Mutations in a minibinder against an AbiEi antitoxin domain protein

The target was the AbiEi antitoxin C-terminal domain-containing protein from Actinomycetes.

Target sequence: MERTERNRAESTLRQRMGGAATHAEACRRLGGREELRRALSTGTLVNLWPGVVVLAEEVDDPATRARAALLRAGPEAVLSGLTALAVHGCRAALSRVTYVTVPYHRQVRRAPGLVVRQNGVREGEVVELDGLPTQVLDLALTEVLCTAEEQRAVSCLRQVASLPSGTEGLWALVEQRLRVRRDRRGTRRARALLRTVPGVLRRHARPAEHPDSSR

Starting binder sequence: MEIEIDLYLYKFFSRKSLYYIFFVRVKTGGGIRFAVVYVNADDGSVKFARFRSLRDRRIIRRILRRVRRELRR

Predicted structure:
Amino acid sequence: MERTERNRAESTLRQRMGGAATHAEACRRLGGREELRRALSTGTLVNLWPGVVVLAEEVDDPATRARAALLRAGPEAVLSGLTALAVHGCRAALSRVTYVTVPYHRQVRRAPGLVVRQNGVREGEVVELDGLPTQVLDLALTEVLCTAEEQRAVSCLRQVASLPSGTEGLWALVEQRLRVRRDRRGTRRARALLRTVPGVLRRHARPAEHPDSSR
Amino acid sequence: MEIEIDLYLYKFFSRKSLYYIFFVRVKTGGGIRFAVVYVNADDGSVKFARFRSLRDRRIIRRILRRVRRELRR
């Protein structure tokens, strides 16, 4: 009966992979090419993108899609923009499209639901969160404010601004990134959003969780 | 020789773990400088640290000590 084998395959993928794997890794974990073919034919696994399989039940899960995107884009890829914001808990950044950035020398073929951007990828701008290399929050937010559809950018900014503390330092870093950013497109809009969205730059500070000064 | 260190805590849940980001503003007689520290809140491990323009190891140690203190609550 294939039900037991399907359950084992699902458990293996969930336990280690977040529901995503390369074809080679899936073969290895399932016990061979025949087992992988069987999982695909029964609908337990889905070919999401060339060379990458995911659990069918997780094909629309943002974290599983983020893992799949990194597998597809290669070892130097970083979750970026809206996807990086979503990993940081910004639910307004959730999207059916997954965003990754790769270094300028990498070429990754297009795929439906996957946006690959080429840019400078600096180690000082990447953090690994639960196994996912991800742009640091200030960079991801800067990119969203400059490049995302305006209503989405506003929603993301409002949601980040509504958190109970920690935003004054974030705004200073975002303003600095906007000041030095080489790609000037969207910078004027990003600055305008920082000035006009309530609770961001124009908020009078009311520190509820201000740490003690150290002297 | 007054040194003011302000910590601004941002916390989020990433898939399985709770993380803290400490945005750190340091005011000295020489001006204002920033640091960013990511910490896994569940085990206290530092996952990322960037001490922009900060080179004084005494100040860096004080920052990390303040971060550890905040994690204990």

All structures and binding effects described here were inferred by computation rather than observed.

1. The predicted consequence of Ser14Lys was weaker binding than that of the reference, the best design so far and at this point the starting binder. Binder loop residue Ser14 had grazed target Val87, Leu129 and Asp130, whereas lysine only brushed target Asp61. Binder Arg15 gained a salt bridge to target Asp130, but packing on target Val136 and Leu137 diminished, which may have outweighed it.

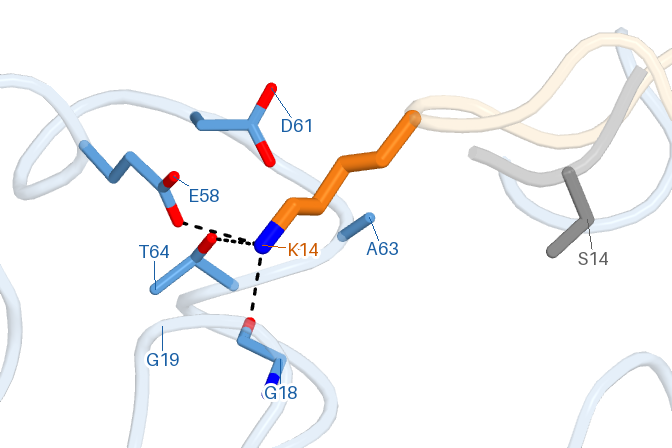
Ser14Lys near target Asp61 and Ala63, with the old binder overlaid on the new pose (old side chain gray, new orange, target residues blue). Only one of the repeated predictions is pictured each time, with dashes for its possible hydrogen bonds; the discussion ignores those that don't recur across predictions.

2. Against the target, Ser53Glu made for an essentially unchanged binder in the prediction. Neither side chain at this loop position kept a lasting contact with the target, so the added charge apparently had no partner there. The reference stood.

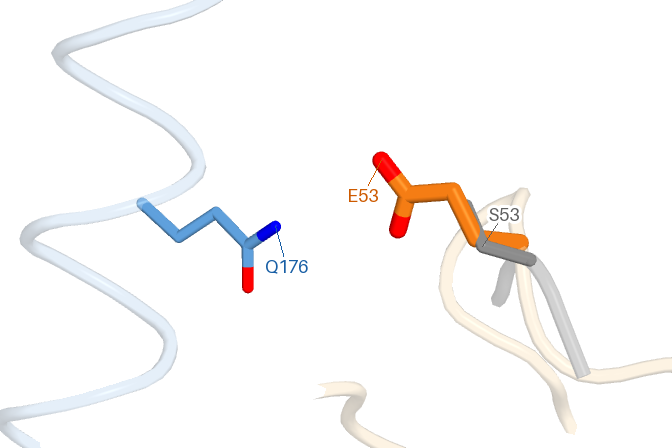
Ser53Glu, shown with target Gln176.

3. Carrying Tyr10Asn, the binder formed a modelled interaction weaker than that of the reference. On the binder's first strand, tyrosine had rested against target Leu137 and Leu163. The smaller, polar asparagine instead lay against target His88 and hydrogen-bonded to the backbone of that residue and Gly89. The pose shifted, and binder Tyr19 lost its hydrogen bond to the target Asp130 side chain. The new contacts apparently did not repay these losses.

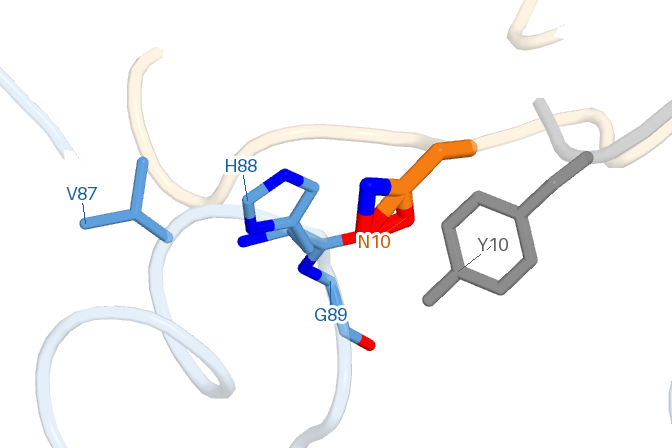
Tyr10Asn with target Val87, His88 and Gly89, the old binder overlaid on the new pose.

4. In comparison to the reference, the binder carrying Phe13Tyr, Ile21Gly and Phe23Tyr showed a large loss of predicted affinity. Binder position 13 remained at the fringe of the interface. On the second strand, glycine gave up the isoleucine's contact with target Leu137, while tyrosine at 23 kept target Leu173 but lost Gly169 and Leu170, and the pose moved. Loss of nonpolar packing was a plausible cause, as was glycine's poor fit to strands, but no single mutation could be blamed.

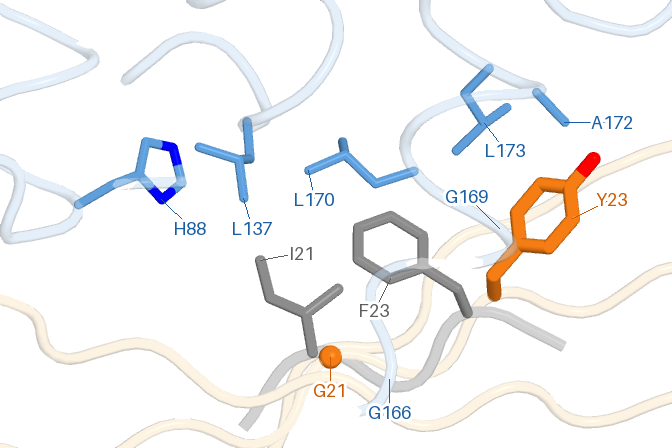
Phe23Tyr and Ile21Gly with target Leu137, Gly169, Leu170 and Leu173.

5. Judged against the reference, the variant with Leu9Arg, Ser14Ile and Tyr38Met had a far looser predicted hold. It could not be placed reliably on the target, so its contacts were unknown. Tyr38, on the binder's third strand, had nestled among target His88, Val127, Leu129 and Val136, hydrogen-bonding to His88 and the Leu137 backbone. Methionine offers neither ring nor hydroxyl, making that mutation a likely but unproven contributor.

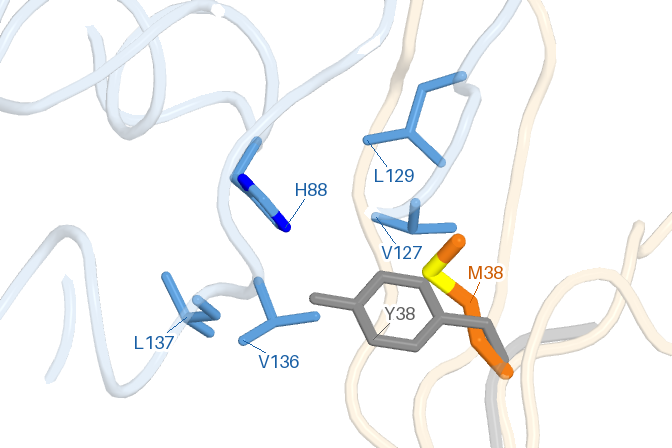
Tyr38Met overlaid on the earlier pose, with target His88, Val127, Leu129, Val136 and Leu137.

6. The computed consequence of Glu70Met was roughly preserved binding. This position on the binder's helix made no persistent target contact with either side chain, and the mutation was not kept.

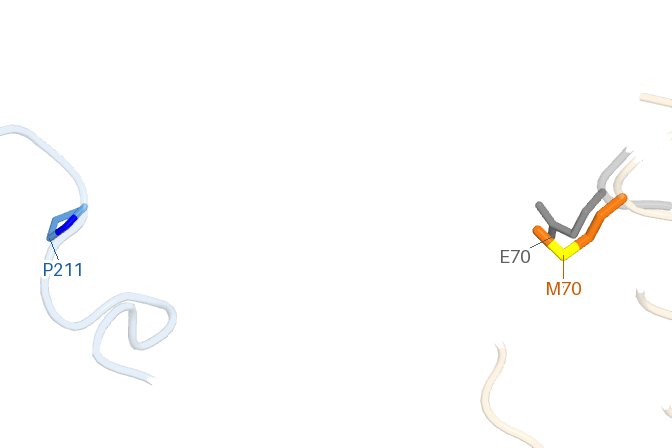
Glu70Met, shown with target Pro211.

7. Against the target, Glu2Tyr, Tyr8Asn and Tyr10Glu together made for a much worse predicted binder. Binder position 2 stayed out of the interface. At 8, packing against target Gly166 and Glu168 gave way to a hydrogen bond from the binder backbone to target Ser165. At 10, glutamate found no lasting partner, consistent with a charge being ill suited to target Leu137 and Leu163. The pose shifted and binder Tyr19 disengaged from target Asp130. Removing both first-strand rings may have been responsible.

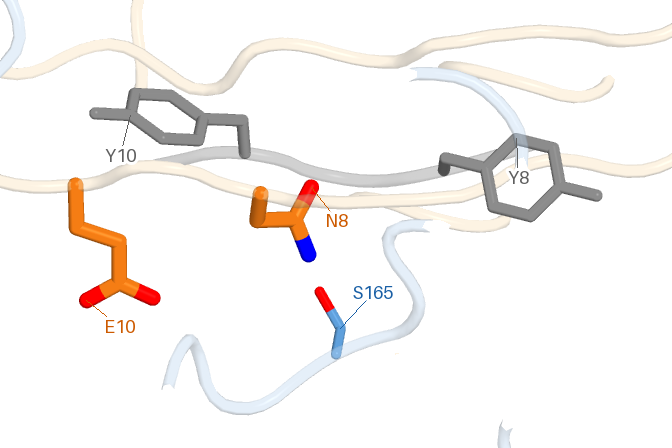
Tyr8Asn and Tyr10Glu with target Ser165, the old binder overlaid on the new pose.

8. Carrying Glu2Trp, Leu7Glu and Tyr38Trp, the binder was predicted to interact far more weakly than the reference, and no dependable pose emerged. Of the replaced residues, only Tyr38 had steadily engaged the target. Tryptophan is bulkier and lacks the hydroxyl, so it may not have fitted that site, although glutamate at 7 could also have disturbed the binder's first strand.

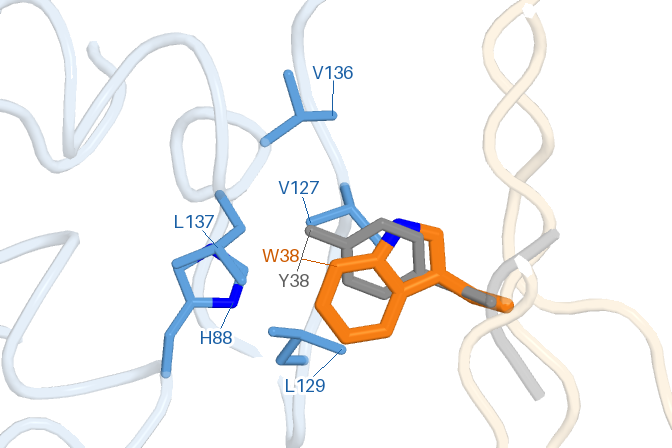
Tyr38Trp with target His88, Val127, Leu129, Val136 and Leu137.

9. In comparison to the reference, the binder carrying Phe48Tyr showed a gain in predicted affinity. This fourth-strand ring still lay against target Gly124, Val127 and Val136, and now also reached Val126 and hydrogen-bonded to the Gly124 backbone. The pose adjusted, and binder Tyr10 gained a hydrogen bond to the target His88 backbone. The added hydroxyl appeared to supply a polar anchor without sacrificing packing. This variant became the reference.

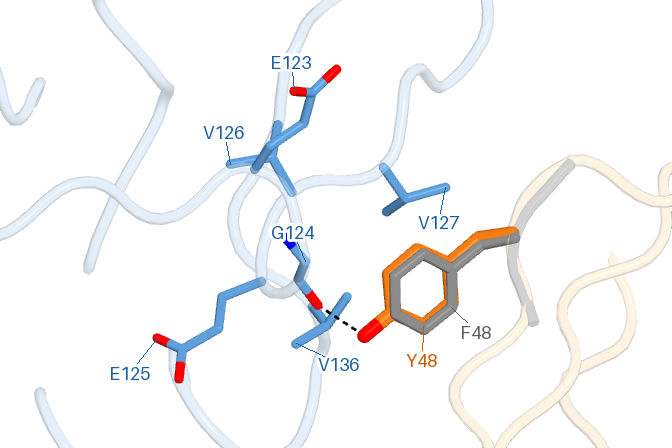
Phe48Tyr with target Gly124, Val126, Val127 and Val136.

10. Judged against the new reference, the Arg15Phe variant's modelled hold was neither appreciably firmer nor looser. In the binder's loop, arginine had leaned on target Ala63 and Asp130. Phenylalanine covered a nonpolar patch of target Pro62, Ala63, Ala86, Val87 and Leu132, and its backbone bonded to Asp130. Hydrogen bonds lost from binder Tyr10 and the Ser17 backbone may have offset this. The reference was retained.

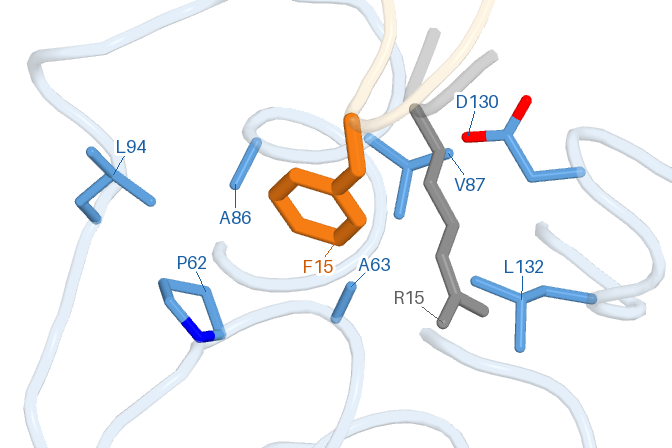
Arg15Phe with target Pro62, Ala63, Ala86, Val87, Asp130 and Leu132.

11. The expected consequence of Arg50Ile was weakened binding. On the binder's fourth strand, arginine had formed a salt bridge with target Asp138, despite lying near the like charge of target Arg177. Isoleucine merely skimmed target Gly124. The bridge was probably worth more than any relief from repulsion.

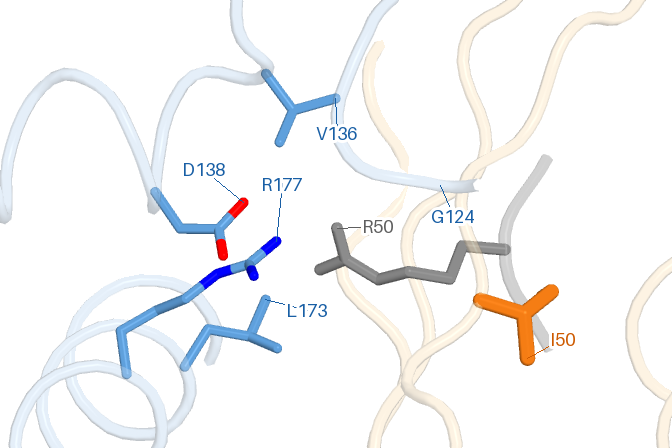
Arg50Ile with target Gly124, Asp138 and Arg177.

12. Against the target, Arg15Phe, Ser17Asn and Phe34Tyr made for a better predicted binder. Binder Phe15 again covered the nonpolar patch, and in the same loop Asn17 kept a side-chain hydrogen bond to target Asp130, though not the serine's backbone one. On the third strand, Tyr34 extended the ring's contact from target Ala172 and Leu173 to Gly169. Since Arg15Phe alone had been neutral, the gain presumably needed one or both of the other mutations. All three were carried forward in the new reference.

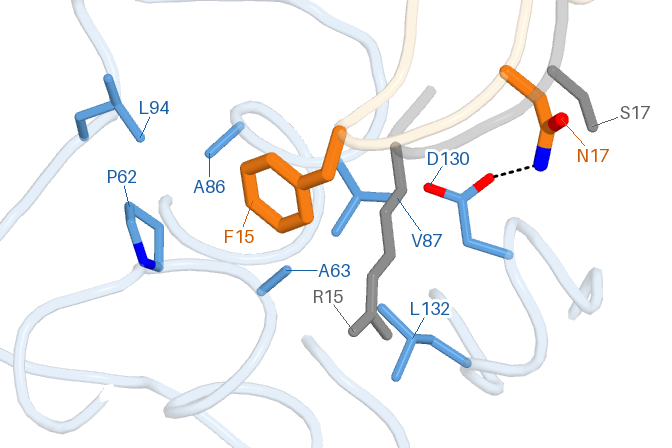
Arg15Phe and Ser17Asn with target Pro62, Ala63, Val87, Asp130 and Leu132.

13. Carrying Tyr10Asn, this binder formed a computed interaction that about matched that of the reference, which stayed in place. Tyrosine had contacted target Leu137, Leu163 and Thr167. Asparagine kept Leu163 and hydrogen-bonded to the target Ser165 backbone, while binder Phe23 traded target Gly169 and Leu173 for Leu137 and Leu163. That repacking may explain why a mutation unfavorable in variant 3 was tolerated in this background.

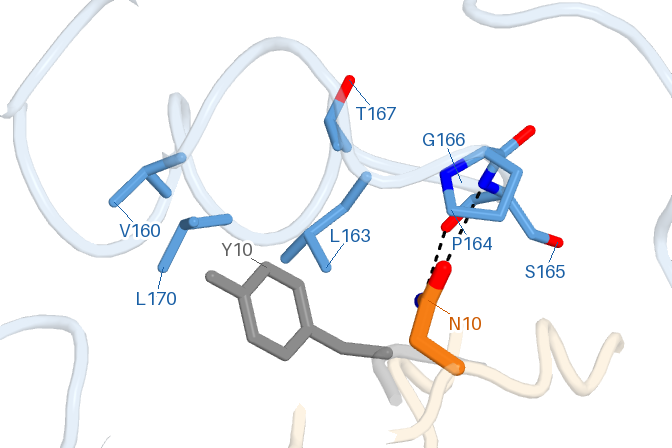
Tyr10Asn with target Leu163, Ser165 and Thr167.

14. In comparison to the reference, the binder carrying Tyr48Thr showed a loss of predicted affinity. Threonine retained only target Val127, giving up Gly124, Val126 and Val136, and binder Arg50 lost its salt bridge to target Asp138. A hydroxyl on so short a side chain apparently could not replace the reach and surface of tyrosine.

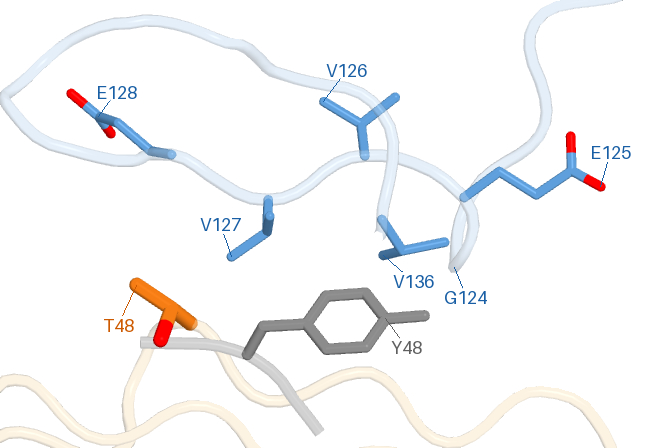
Tyr48Thr with target Gly124, Val126, Val127 and Val136.

15. Judged against the reference, the Leu9Glu variant's predicted hold was about the same. Leu9, on the binder's first strand, had shared a backbone-to-backbone hydrogen bond with target Gly166, whereas glutamate only grazed target Ser165 and Gly166. The contacts did not explain why this loss was tolerated. The mutation was not adopted.

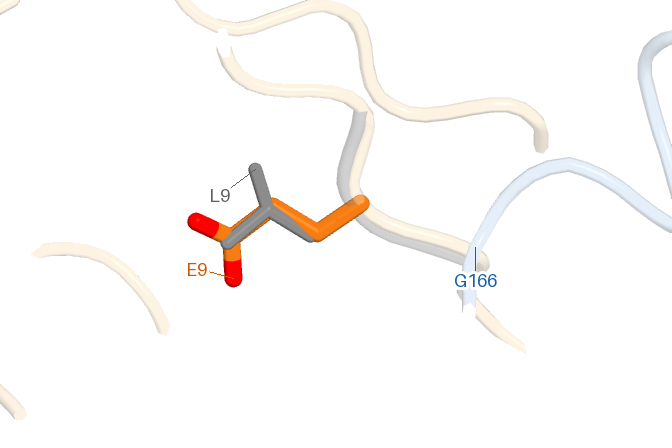
Leu9Glu, shown with target Gly166.

The best design overall was variant 12, which carried Arg15Phe, Ser17Asn, Phe34Tyr and Phe48Tyr and was predicted to bind far better than the starting binder.

Final binder sequence: MEIEIDLYLYKFFSFKNLYYIFFVRVKTGGGIRYAVVYVNADDGSVKYARFRSLRDRRIIRRILRRVRRELRR

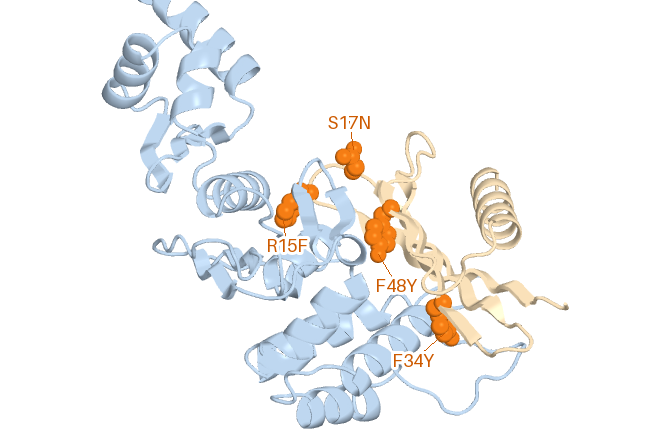
The final complex, with the target pale blue, the binder pale orange and side chains that differ from the start as orange spheres.

For this target, the predictions favored binder strands presenting aromatic and aliphatic side chains, secured by polar contacts. Tyrosine suited binder position 38, against target His88 and its nonpolar neighbors, and position 48, where it outperformed both phenylalanine and threonine. Binder Ile21, Phe23 and Tyr34 covered target Leu137 and the helix face from Gly169 to Leu173, while binder Arg50 supplied a positive partner for target Asp138. The favored binder loop, together with Tyr19, offered hydrogen bonds to target Asp130 and placed Phe15 on a nonpolar patch, though that ring brought no gain alone.

The predictions disfavored lysine at binder position 14, a short side chain at 48 and loss of the charge at 50. Replacing Tyr38, altering Ile21 and Phe23 together, or removing both Tyr8 and Tyr10 also appeared costly, but that evidence came only from combined mutations. The need for a ring at binder position 10 depended on the background, and positions 9, 53 and 70 tolerated the substitutions tried.